# Reading substitutions in a minibinder against a RelE/ParE family toxin

The target is a bacterial toxin of the RelE/ParE family, part of a type II toxin-antitoxin system, and the binder is a helical miniprotein of 74 residues.

Target sequence: MTWEVQLTPYAEAELLALPADMRSRFLHVAELLAEFGPQRIGMPHVRHLEGKLWEIRMTGRDGIARAIYFARAEQRLVVLHVFAKKTQKTPRRAIETAYCRMKED

Starting binder sequence: QELEYDEKYEEFLYYMKKNPKLKKWYLKEFLEKMQEMTKDLDENSEDYWEKLEKADKEVFELYYDKFMEKVKKQ

Modelled complex:
């Protein structure tokens, strides 16, 4: 059983802007998600935020980046927002951005 | 050296793409080892992210070496 990990154009641009080590960590977790699916991959690599939204956590040399995604029909995961923040909790603004992008997808 | 971690990740993604059976093996081993090493971590602790990063790096380094040995023996 294989899942497909997709990024919206906004999220893809945000991913490409990350430092290389964080981007590589995203790609590594994306491979895990594609191979095993989001339910098998729980903590520590992903966590539920609220509603349909989940996050991937990417550590790097100088901080933490996050990618917010949701599961779509037909075993697809759609990454809506990628960002770097030093705080341990995902900011409300980032969650609202993801909701806006999910509504337009 | 310390450069090698970042370079290892990028090159490793290339080798996984070229070796799909070894990729499946690696991903399973990595996931299971990470789950084992992190099962008792408290996600609410102040050092959670530091411990997670340390475990991720250690497990990646271990299985990266094993993966590359298998690639060279093909």
């Amino acid at each position: 059983m294989t899942w497909e990990v997709q990024l919206t154009p906004y999220a893809e641009a945000e991913l490409l802007a990350l430092p290389a080590d964080m981007r590589s960590r995203f790609l590594h977790v994306a491979e895990l998600l594609a191979e095993f699916g989001p339910q098998r991959i729980g903590m520590p690599h992903v966590r539920h935020l609220e509603g349909k939204l989940w996050e991937i956590r990417m550590t790097g040399r100088d901080g933490i980046a996050r990618a917010i995604y949701f599961a779509r029909a037909e075993q697809r995961l759609v990454v809506l927002h990628v960002f770097a923040k030093k705080t341990q909790k995902t900011p409300r603004r980032a969650i609202e951005t993801a909701y806006c992008r999910m509504k337009e997808d | 050296q310390e450069l090698e971690y970042d370079e290892k990740y990028e090159e490793f993604l290339y080798y996984m793409k070229k070796n799909p059976k070894l990729k499946k093996w690696y991903l399973k081993e990595f996931l299971e080892k990470m789950q084992e090493m992190t099962k008792d971590l408290d996600e609410n602790s102040e050092d959670y992210w530091e411990k997670l990063e340390k475990a991720d790096k250690e497990v990646f380094e271990l299985y990266y070496d094993k993966f590359m040995e298998k690639v060279k023996k093909q």

The site centres on a target helix carrying Asp21, Ser24, Arg25, His28, Glu31, Leu32, Glu35 and Phe36. It continues over a loop from Arg40 to His45 and a strand bearing Arg57 and Thr59. All structures and binding outcomes here are a computer model's predictions, not measurements.

Each candidate is made from, and compared with, the working design, meaning the best binder so far. Substitutions always refer to the binder.

## 1. Y26L

Following Y26L, the complex with the target is predicted to be far less stable. Tyr26, on the binder's second helix, rests against target His28 and hydrogen bonds to it. With leucine there, the model cannot place the binder reliably. Leucine has neither an aromatic ring nor a hydroxyl, and losing either could matter beside a histidine. Tyr26 stays.

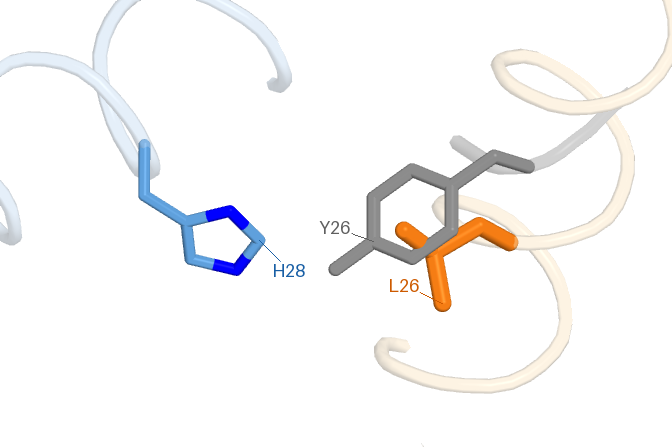
Y26L beside target His28, with the old side chain in gray, the new one in orange and the target residue in blue. Throughout, dashed lines are the polar contacts of just the one model drawn; the text counts only contacts that most of the models share.

## 2. M16L/K28G/D56E

After M16L/K28G/D56E, predicted binding deteriorates. Binder positions 16 and 28 have little contact with the target before or after. On the third helix, Glu56 keeps the aspartate's salt bridge to target Arg25 and adds a hydrogen bond to target Thr59. Elsewhere, some packing is gained, while binder Lys24 and Trp49 stop packing against target Glu35 and Thr59, respectively. Glycine may loosen the second helix, but no substitution can be blamed alone, and none is kept.

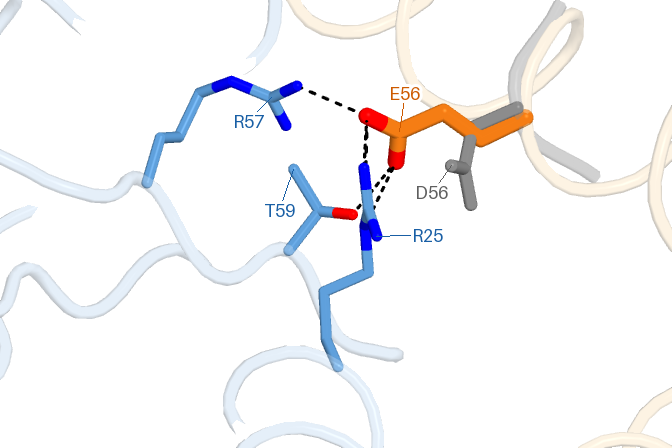
D56E with target Arg25, Arg57 and Thr59.

## 3. Q35E

With Q35E installed, the design is expected to be a superior binder. Gln35, on the binder's second helix, only grazes target Arg40, whereas glutamate forms a salt bridge with it. The side chains are nearly the same shape, so the added negative charge is the likely benefit. Binder Leu31 also gains contact with target His45, although binder Trp49 loses target Thr59 and Ile64. Q35E joins the working design.

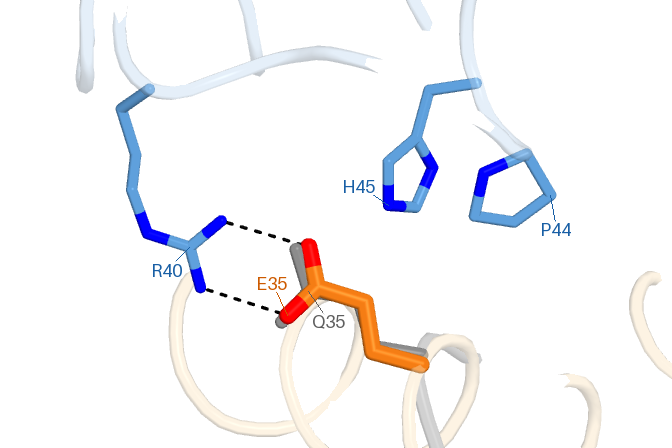
Q35E with target Arg40, Pro44 and His45.

## 4. Y26W

Under Y26W, interaction with the target is predicted to be strongly disfavoured. Binder Tyr26 packs and hydrogen bonds with target His28, but tryptophan yields no dependable bound arrangement. Taken with the leucine result, this suggests that neither hydrophobicity nor an aromatic ring is enough, and that tyrosine's particular shape or hydroxyl matters. The candidate is dropped.

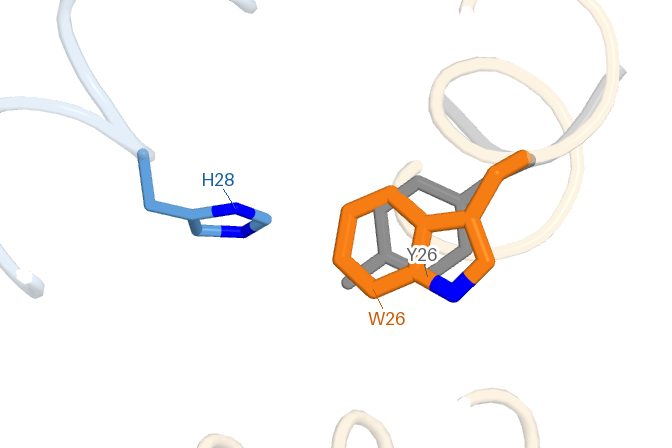
Y26W beside target His28.

## 5. L27Q

Following L27Q, the modelled complex is much less stable. Leu27, on the binder's second helix, nestles among target Glu31, Leu32, Glu35 and Phe36. With glutamine, the binder's placement becomes uncertain. A polar amide is probably a poor match for the oily surface of that leucine and phenylalanine, so the binder keeps Leu27.

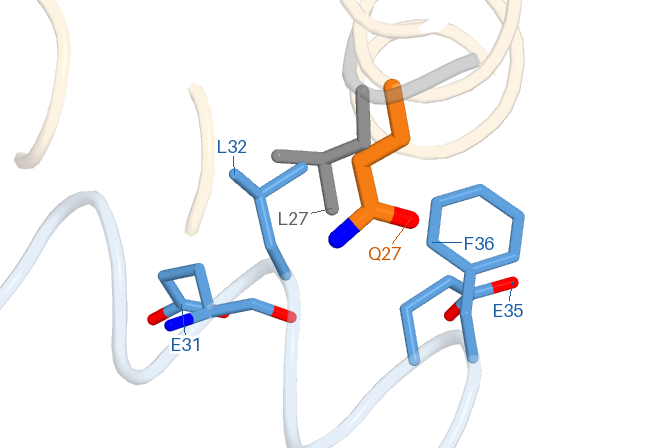
L27Q, laid onto the earlier design's pose, with target Glu31, Leu32, Glu35 and Phe36.

## 6. E46F

After E46F, computed binding remains comparable. Glu46 lies in the loop between the binder's second and third helices and just brushes target Gln88. Phenylalanine finds no lasting partner, and binder Tyr5 stops packing against target Arg25. A large hydrophobic group seems to offer little without a surface to cover, and it is not adopted.

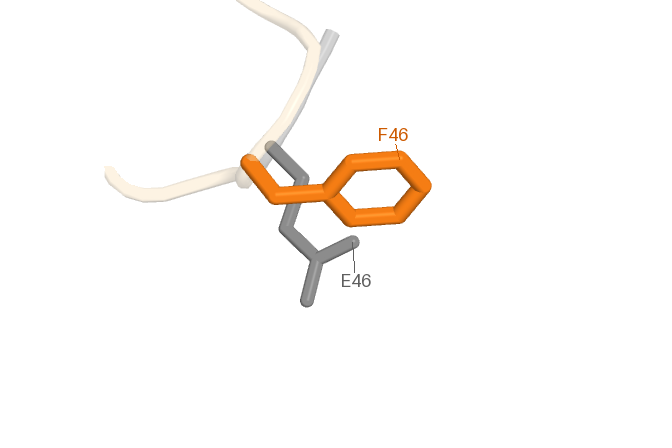
E46F, with no target residue near enough to be drawn.

## 7. T38S/W49G/K51E

With T38S/W49G/K51E installed, the design is predicted to be a far inferior binder. Binder Thr38 leans on target Pro44, and binder Trp49 on target Arg57 and Gln88; their smaller replacements hardly reach the target. Binder position 51 makes no regular contact either way. Replacing the large ring with glycine plausibly costs both packing and stability of the third helix, though its share is not isolated. The set is discarded.

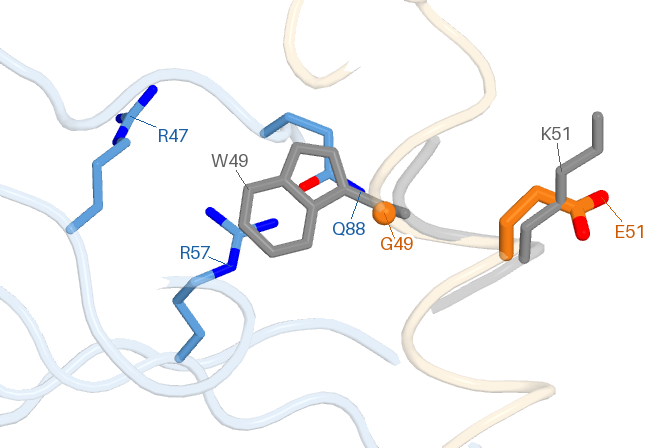
W49G and K51E with target Arg47, Arg57 and Gln88.

## 8. E2D

Under E2D, the predicted interaction is essentially unaffected. Neither acid at this position, near the start of the binder's first helix, holds a contact with the target, and the charge is unchanged. Binder Phe30 picks up target His45 without evident benefit. The working design keeps Glu2.

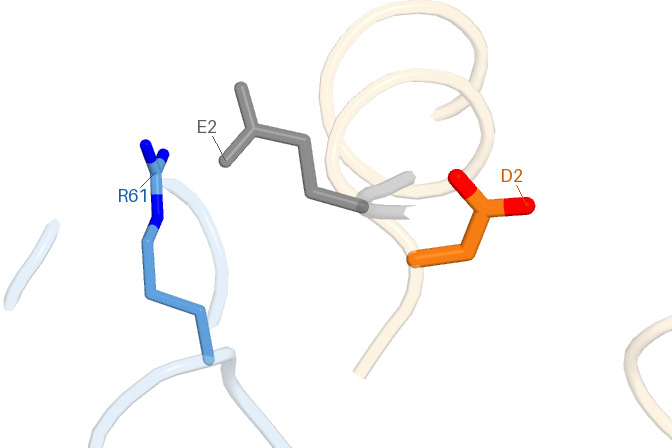
E2D with target Arg61.

## 9. W49Y

Following W49Y, the complex is expected to be less stable. Binder Trp49 spans target Arg57 and Gln88, while tyrosine retains only the arginine. Because this substitution comes alone, it shows that the position matters in the model, probably because tryptophan's fused rings cover more surface than a single ring. Trp49 stays.

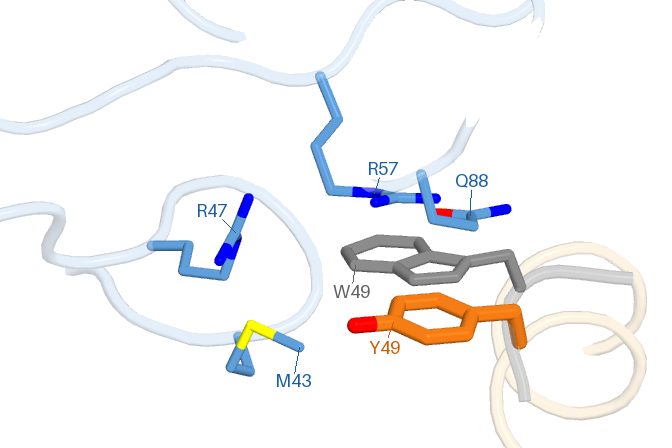
W49Y with target Met43, Arg47, Arg57 and Gln88.

## 10. Y5K/K24Q/Y48I

After Y5K/K24Q/Y48I, modelled binding deteriorates sharply. Binder Tyr5 packs against target Ser24 and Arg25 and hydrogen bonds to the arginine, and lysine keeps none of this. Binder Gln24 still touches target Glu35 but cannot form the salt bridge that lysine makes. Binder Ile48 loses the tyrosine's contact with target Met43. With losses on all three helices, the damage cannot be assigned to one substitution, and all are dropped.

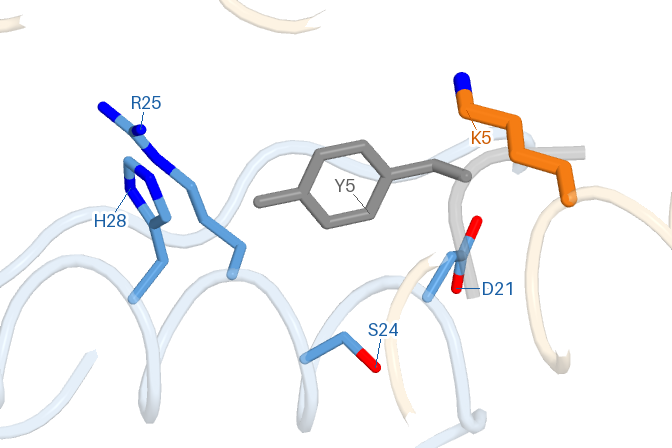
Y5K with target Asp21, Ser24, Arg25 and His28.

## 11. E43P

With E43P installed, the model predicts a roughly equivalent binder. Glu43, in the binder's loop, lies against target Met43, and proline does the same. This contact apparently needs no charge, and the loop seems to tolerate a more restricted backbone. The working design is unchanged.

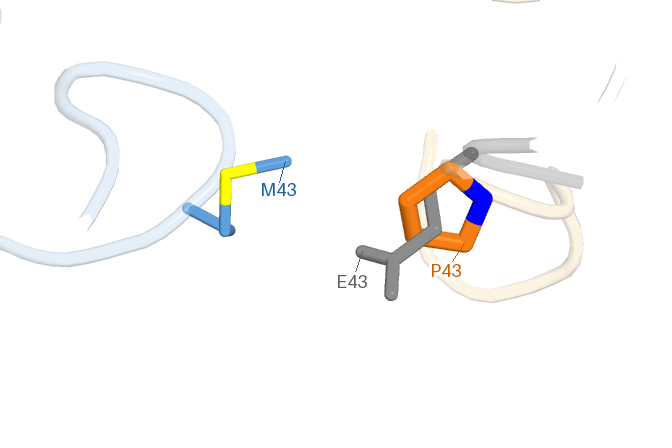
E43P beside target Met43.

## 12. L27R

Under L27R, the computed interaction is heavily disfavoured. Binder Leu27 fits against target Glu31, Leu32, Glu35 and Phe36, whereas arginine leaves the model without a trustworthy complex. The target glutamates might seem to invite a positive charge, but the arginine and glutamine results both suggest that the hydrophobic part of this patch matters more. Leucine is retained.

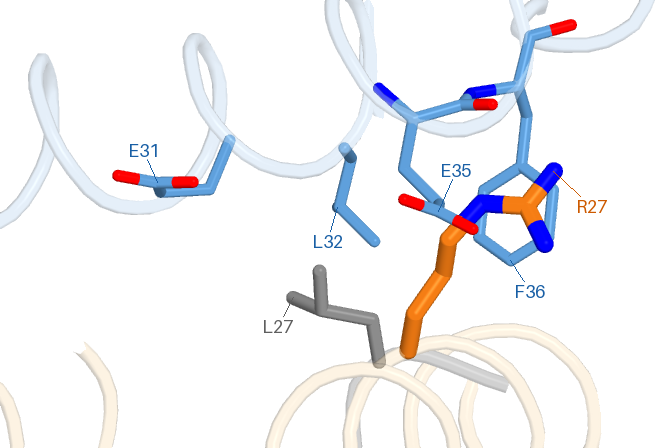
L27R, laid onto the earlier design's pose, with target Glu31, Leu32, Glu35 and Phe36.

## 13. K23L

Following K23L, the predicted complex is far less stable. Lys23, on the binder's second helix, forms a salt bridge with target Glu31, which leucine scarcely reaches. New packing between binder Phe60 and target His28 does not compensate. The charge pair appears to be an important anchor beside the hydrophobic patch, and Lys23 stays.

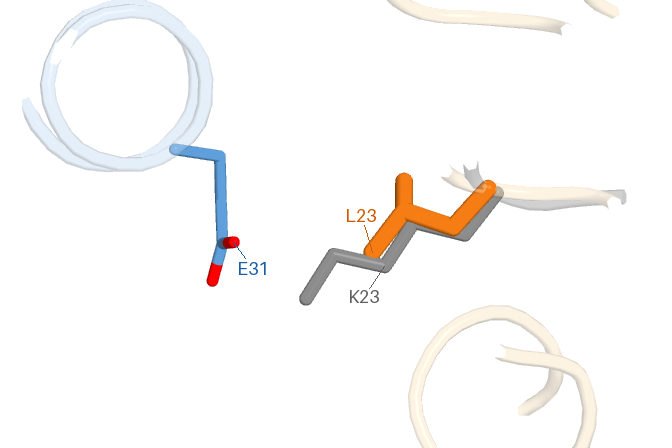
K23L beside target Glu31.

## 14. L31Y/S45L/W49T

After L31Y/S45L/W49T, binding is predicted to deteriorate. Binder Tyr31 keeps the leucine's contacts with target Phe36, Arg40 and Ile41 and hydrogen bonds to Arg40, but loses target His45. Binder Thr49 touches target Met43 instead of Arg57 and Gln88, and Leu45 in the binder's loop finds no partner.

The salt bridge from binder Glu35 to target Arg40 also disappears, as does packing by binder Met34 and Thr38. A new hydrogen bond can thus accompany a net loss, although the individual effects are unresolved. None of these substitutions is kept.

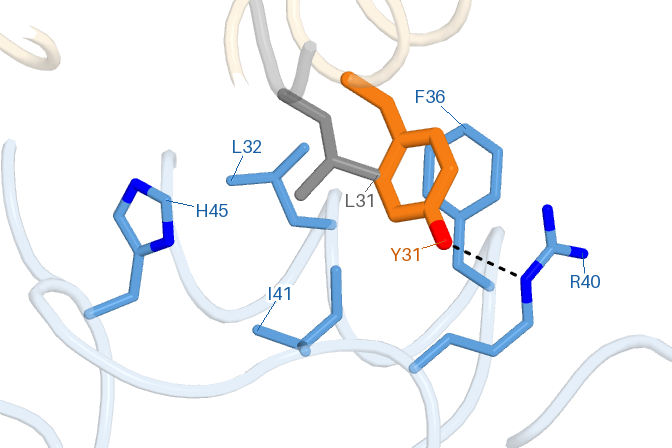
L31Y with target Leu32, Phe36, Arg40, Ile41 and His45.

## 15. D56Y

With D56Y installed, the design is predicted to be a superior binder. Asp56, on the binder's third helix, forms a salt bridge with target Arg25. Tyrosine gives that up to pack against target Arg25 and His28 and hydrogen bond to the histidine. This appears to outweigh both the lost charge pair and lost packing by binder Tyr5 and Thr38, perhaps because binder Glu53 still pairs with the arginine. D56Y is carried forward alongside Q35E.

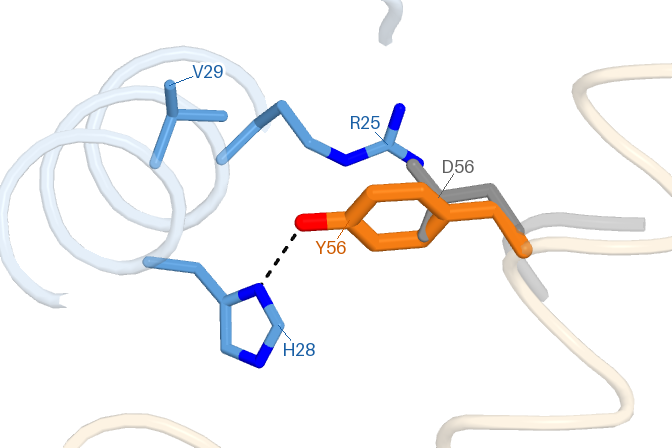
D56Y with target Arg25, His28 and Val29.

## 16. E53D

Under E53D, the modelled interaction is largely unaffected. At this position on the binder's third helix, either acid pairs with target Arg25 and packs against target Thr59, and aspartate adds a hydrogen bond to the threonine. The binder's first helix gains contacts while its Lys24, Tyr26 and Tyr48 lose some packing, so the changes may cancel. Glu53 is retained.

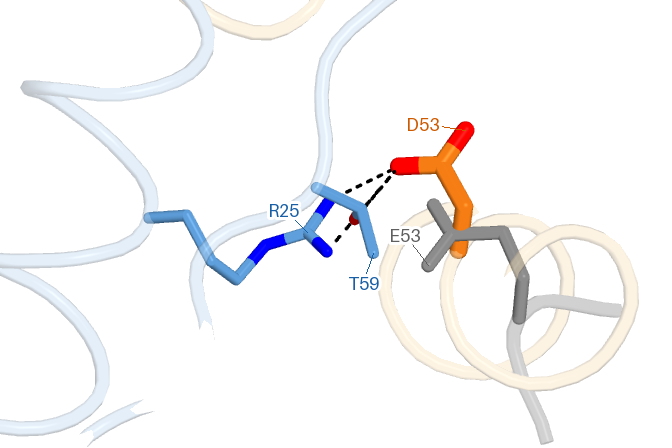
E53D with target Arg25 and Thr59.

## 17. D6E/Y9M/L52F

Following D6E/Y9M/L52F, the complex is predicted to be more stable. On the binder's first helix, Asp6 touches target Ala20, whereas the longer Glu6 forms a salt bridge with target Arg61, despite lying against the like charge of target Asp21. Binder Met9 keeps the tyrosine's contact with target Ser24 and adds His28. On the third helix, Phe52 extends the leucine's packing from target Pro44 to His45.

Binder Leu13, Tyr48 and Trp49 also gain contacts. Broader coverage of the site is a plausible explanation, but the credit belongs to the set, which enters the working design whole.

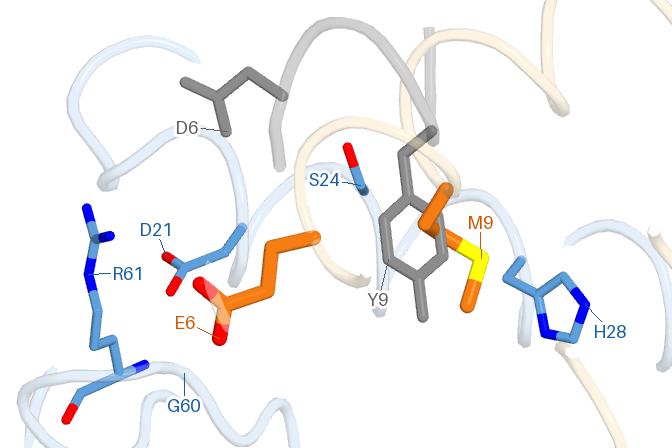
D6E and Y9M, with the old binder laid onto the new pose, beside target Asp21, Ser24, His28, Gly60 and Arg61.

## 18. E43P

After E43P, now made in the updated working design, predicted binding remains comparable. Binder Glu43 only skims target Met43 here, and proline has no persistent contact. This loop position seems to contribute little in either background, and glutamate stays.

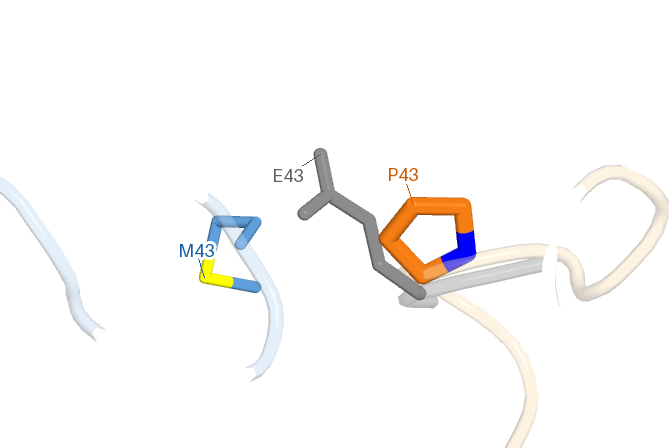
E43P with target Met43.

## 19. L3K/Y14K/K21E

With L3K/Y14K/K21E installed, the binder is expected to be about equivalent. Binder position 3 only grazes target Arg61 as either leucine or lysine, and positions 14 and 21 stay clear of the target. Binder Lys24 loses its salt bridge to target Glu35, which hints that this pair is dispensable here. The set is not adopted.

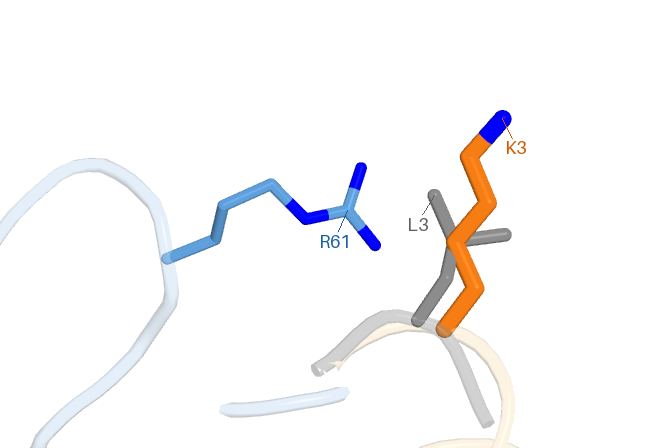
L3K beside target Arg61.

## The final design and what the target wants

The best design overall is candidate 17, which carries D6E/Y9M/Q35E/L52F/D56Y. It is predicted to bind far better than the starting design, and its interface is modelled with confidence.

Final binder sequence: QELEYEEKMEEFLYYMKKNPKLKKWYLKEFLEKMEEMTKDLDENSEDYWEKFEKAYKEVFELYYDKFMEKVKKQ

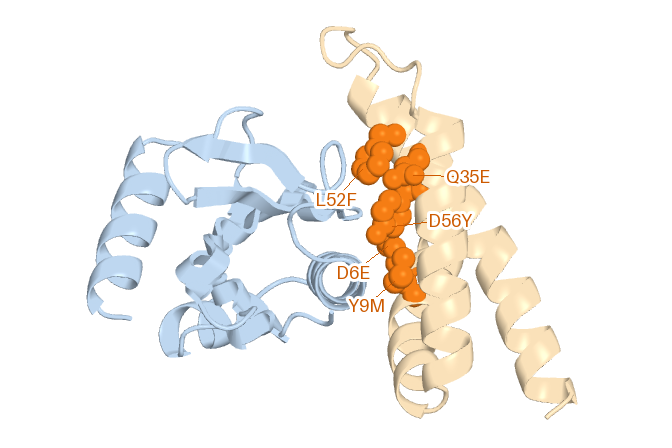
The whole final complex, with the target in pale blue, the binder in pale orange and the side chains that differ from the start as orange spheres.

The predictions favour a hydrophobic centre on the binder's second helix, where Leu27, Phe30 and Leu31 cover target Leu32, Phe36 and Ile41. Target His28 is well served by tyrosines at binder positions 26 and 56, each offering a ring and a hydrogen bond. Against the target's Met43 to His45 loop and Arg57, the favoured design places aromatic side chains at binder positions 48, 49 and 52, with tryptophan preferred at 49.

Around this centre, the predictions favour complementary charges: binder Lys23 against target Glu31, binder Glu35 against target Arg40, and either acid at binder position 53 against target Arg25. Binder Glu6 and Met9 extend the interface along the first helix, though they are supported only as a group with Phe52.

The changes to avoid in the binder, by these predictions, are polar or charged residues at position 27, leucine or tryptophan at 26, loss of the lysine at 23, and smaller side chains at 49. Substitutions at peripheral positions such as 2, 43 and 46 are expected to be tolerated but to add little.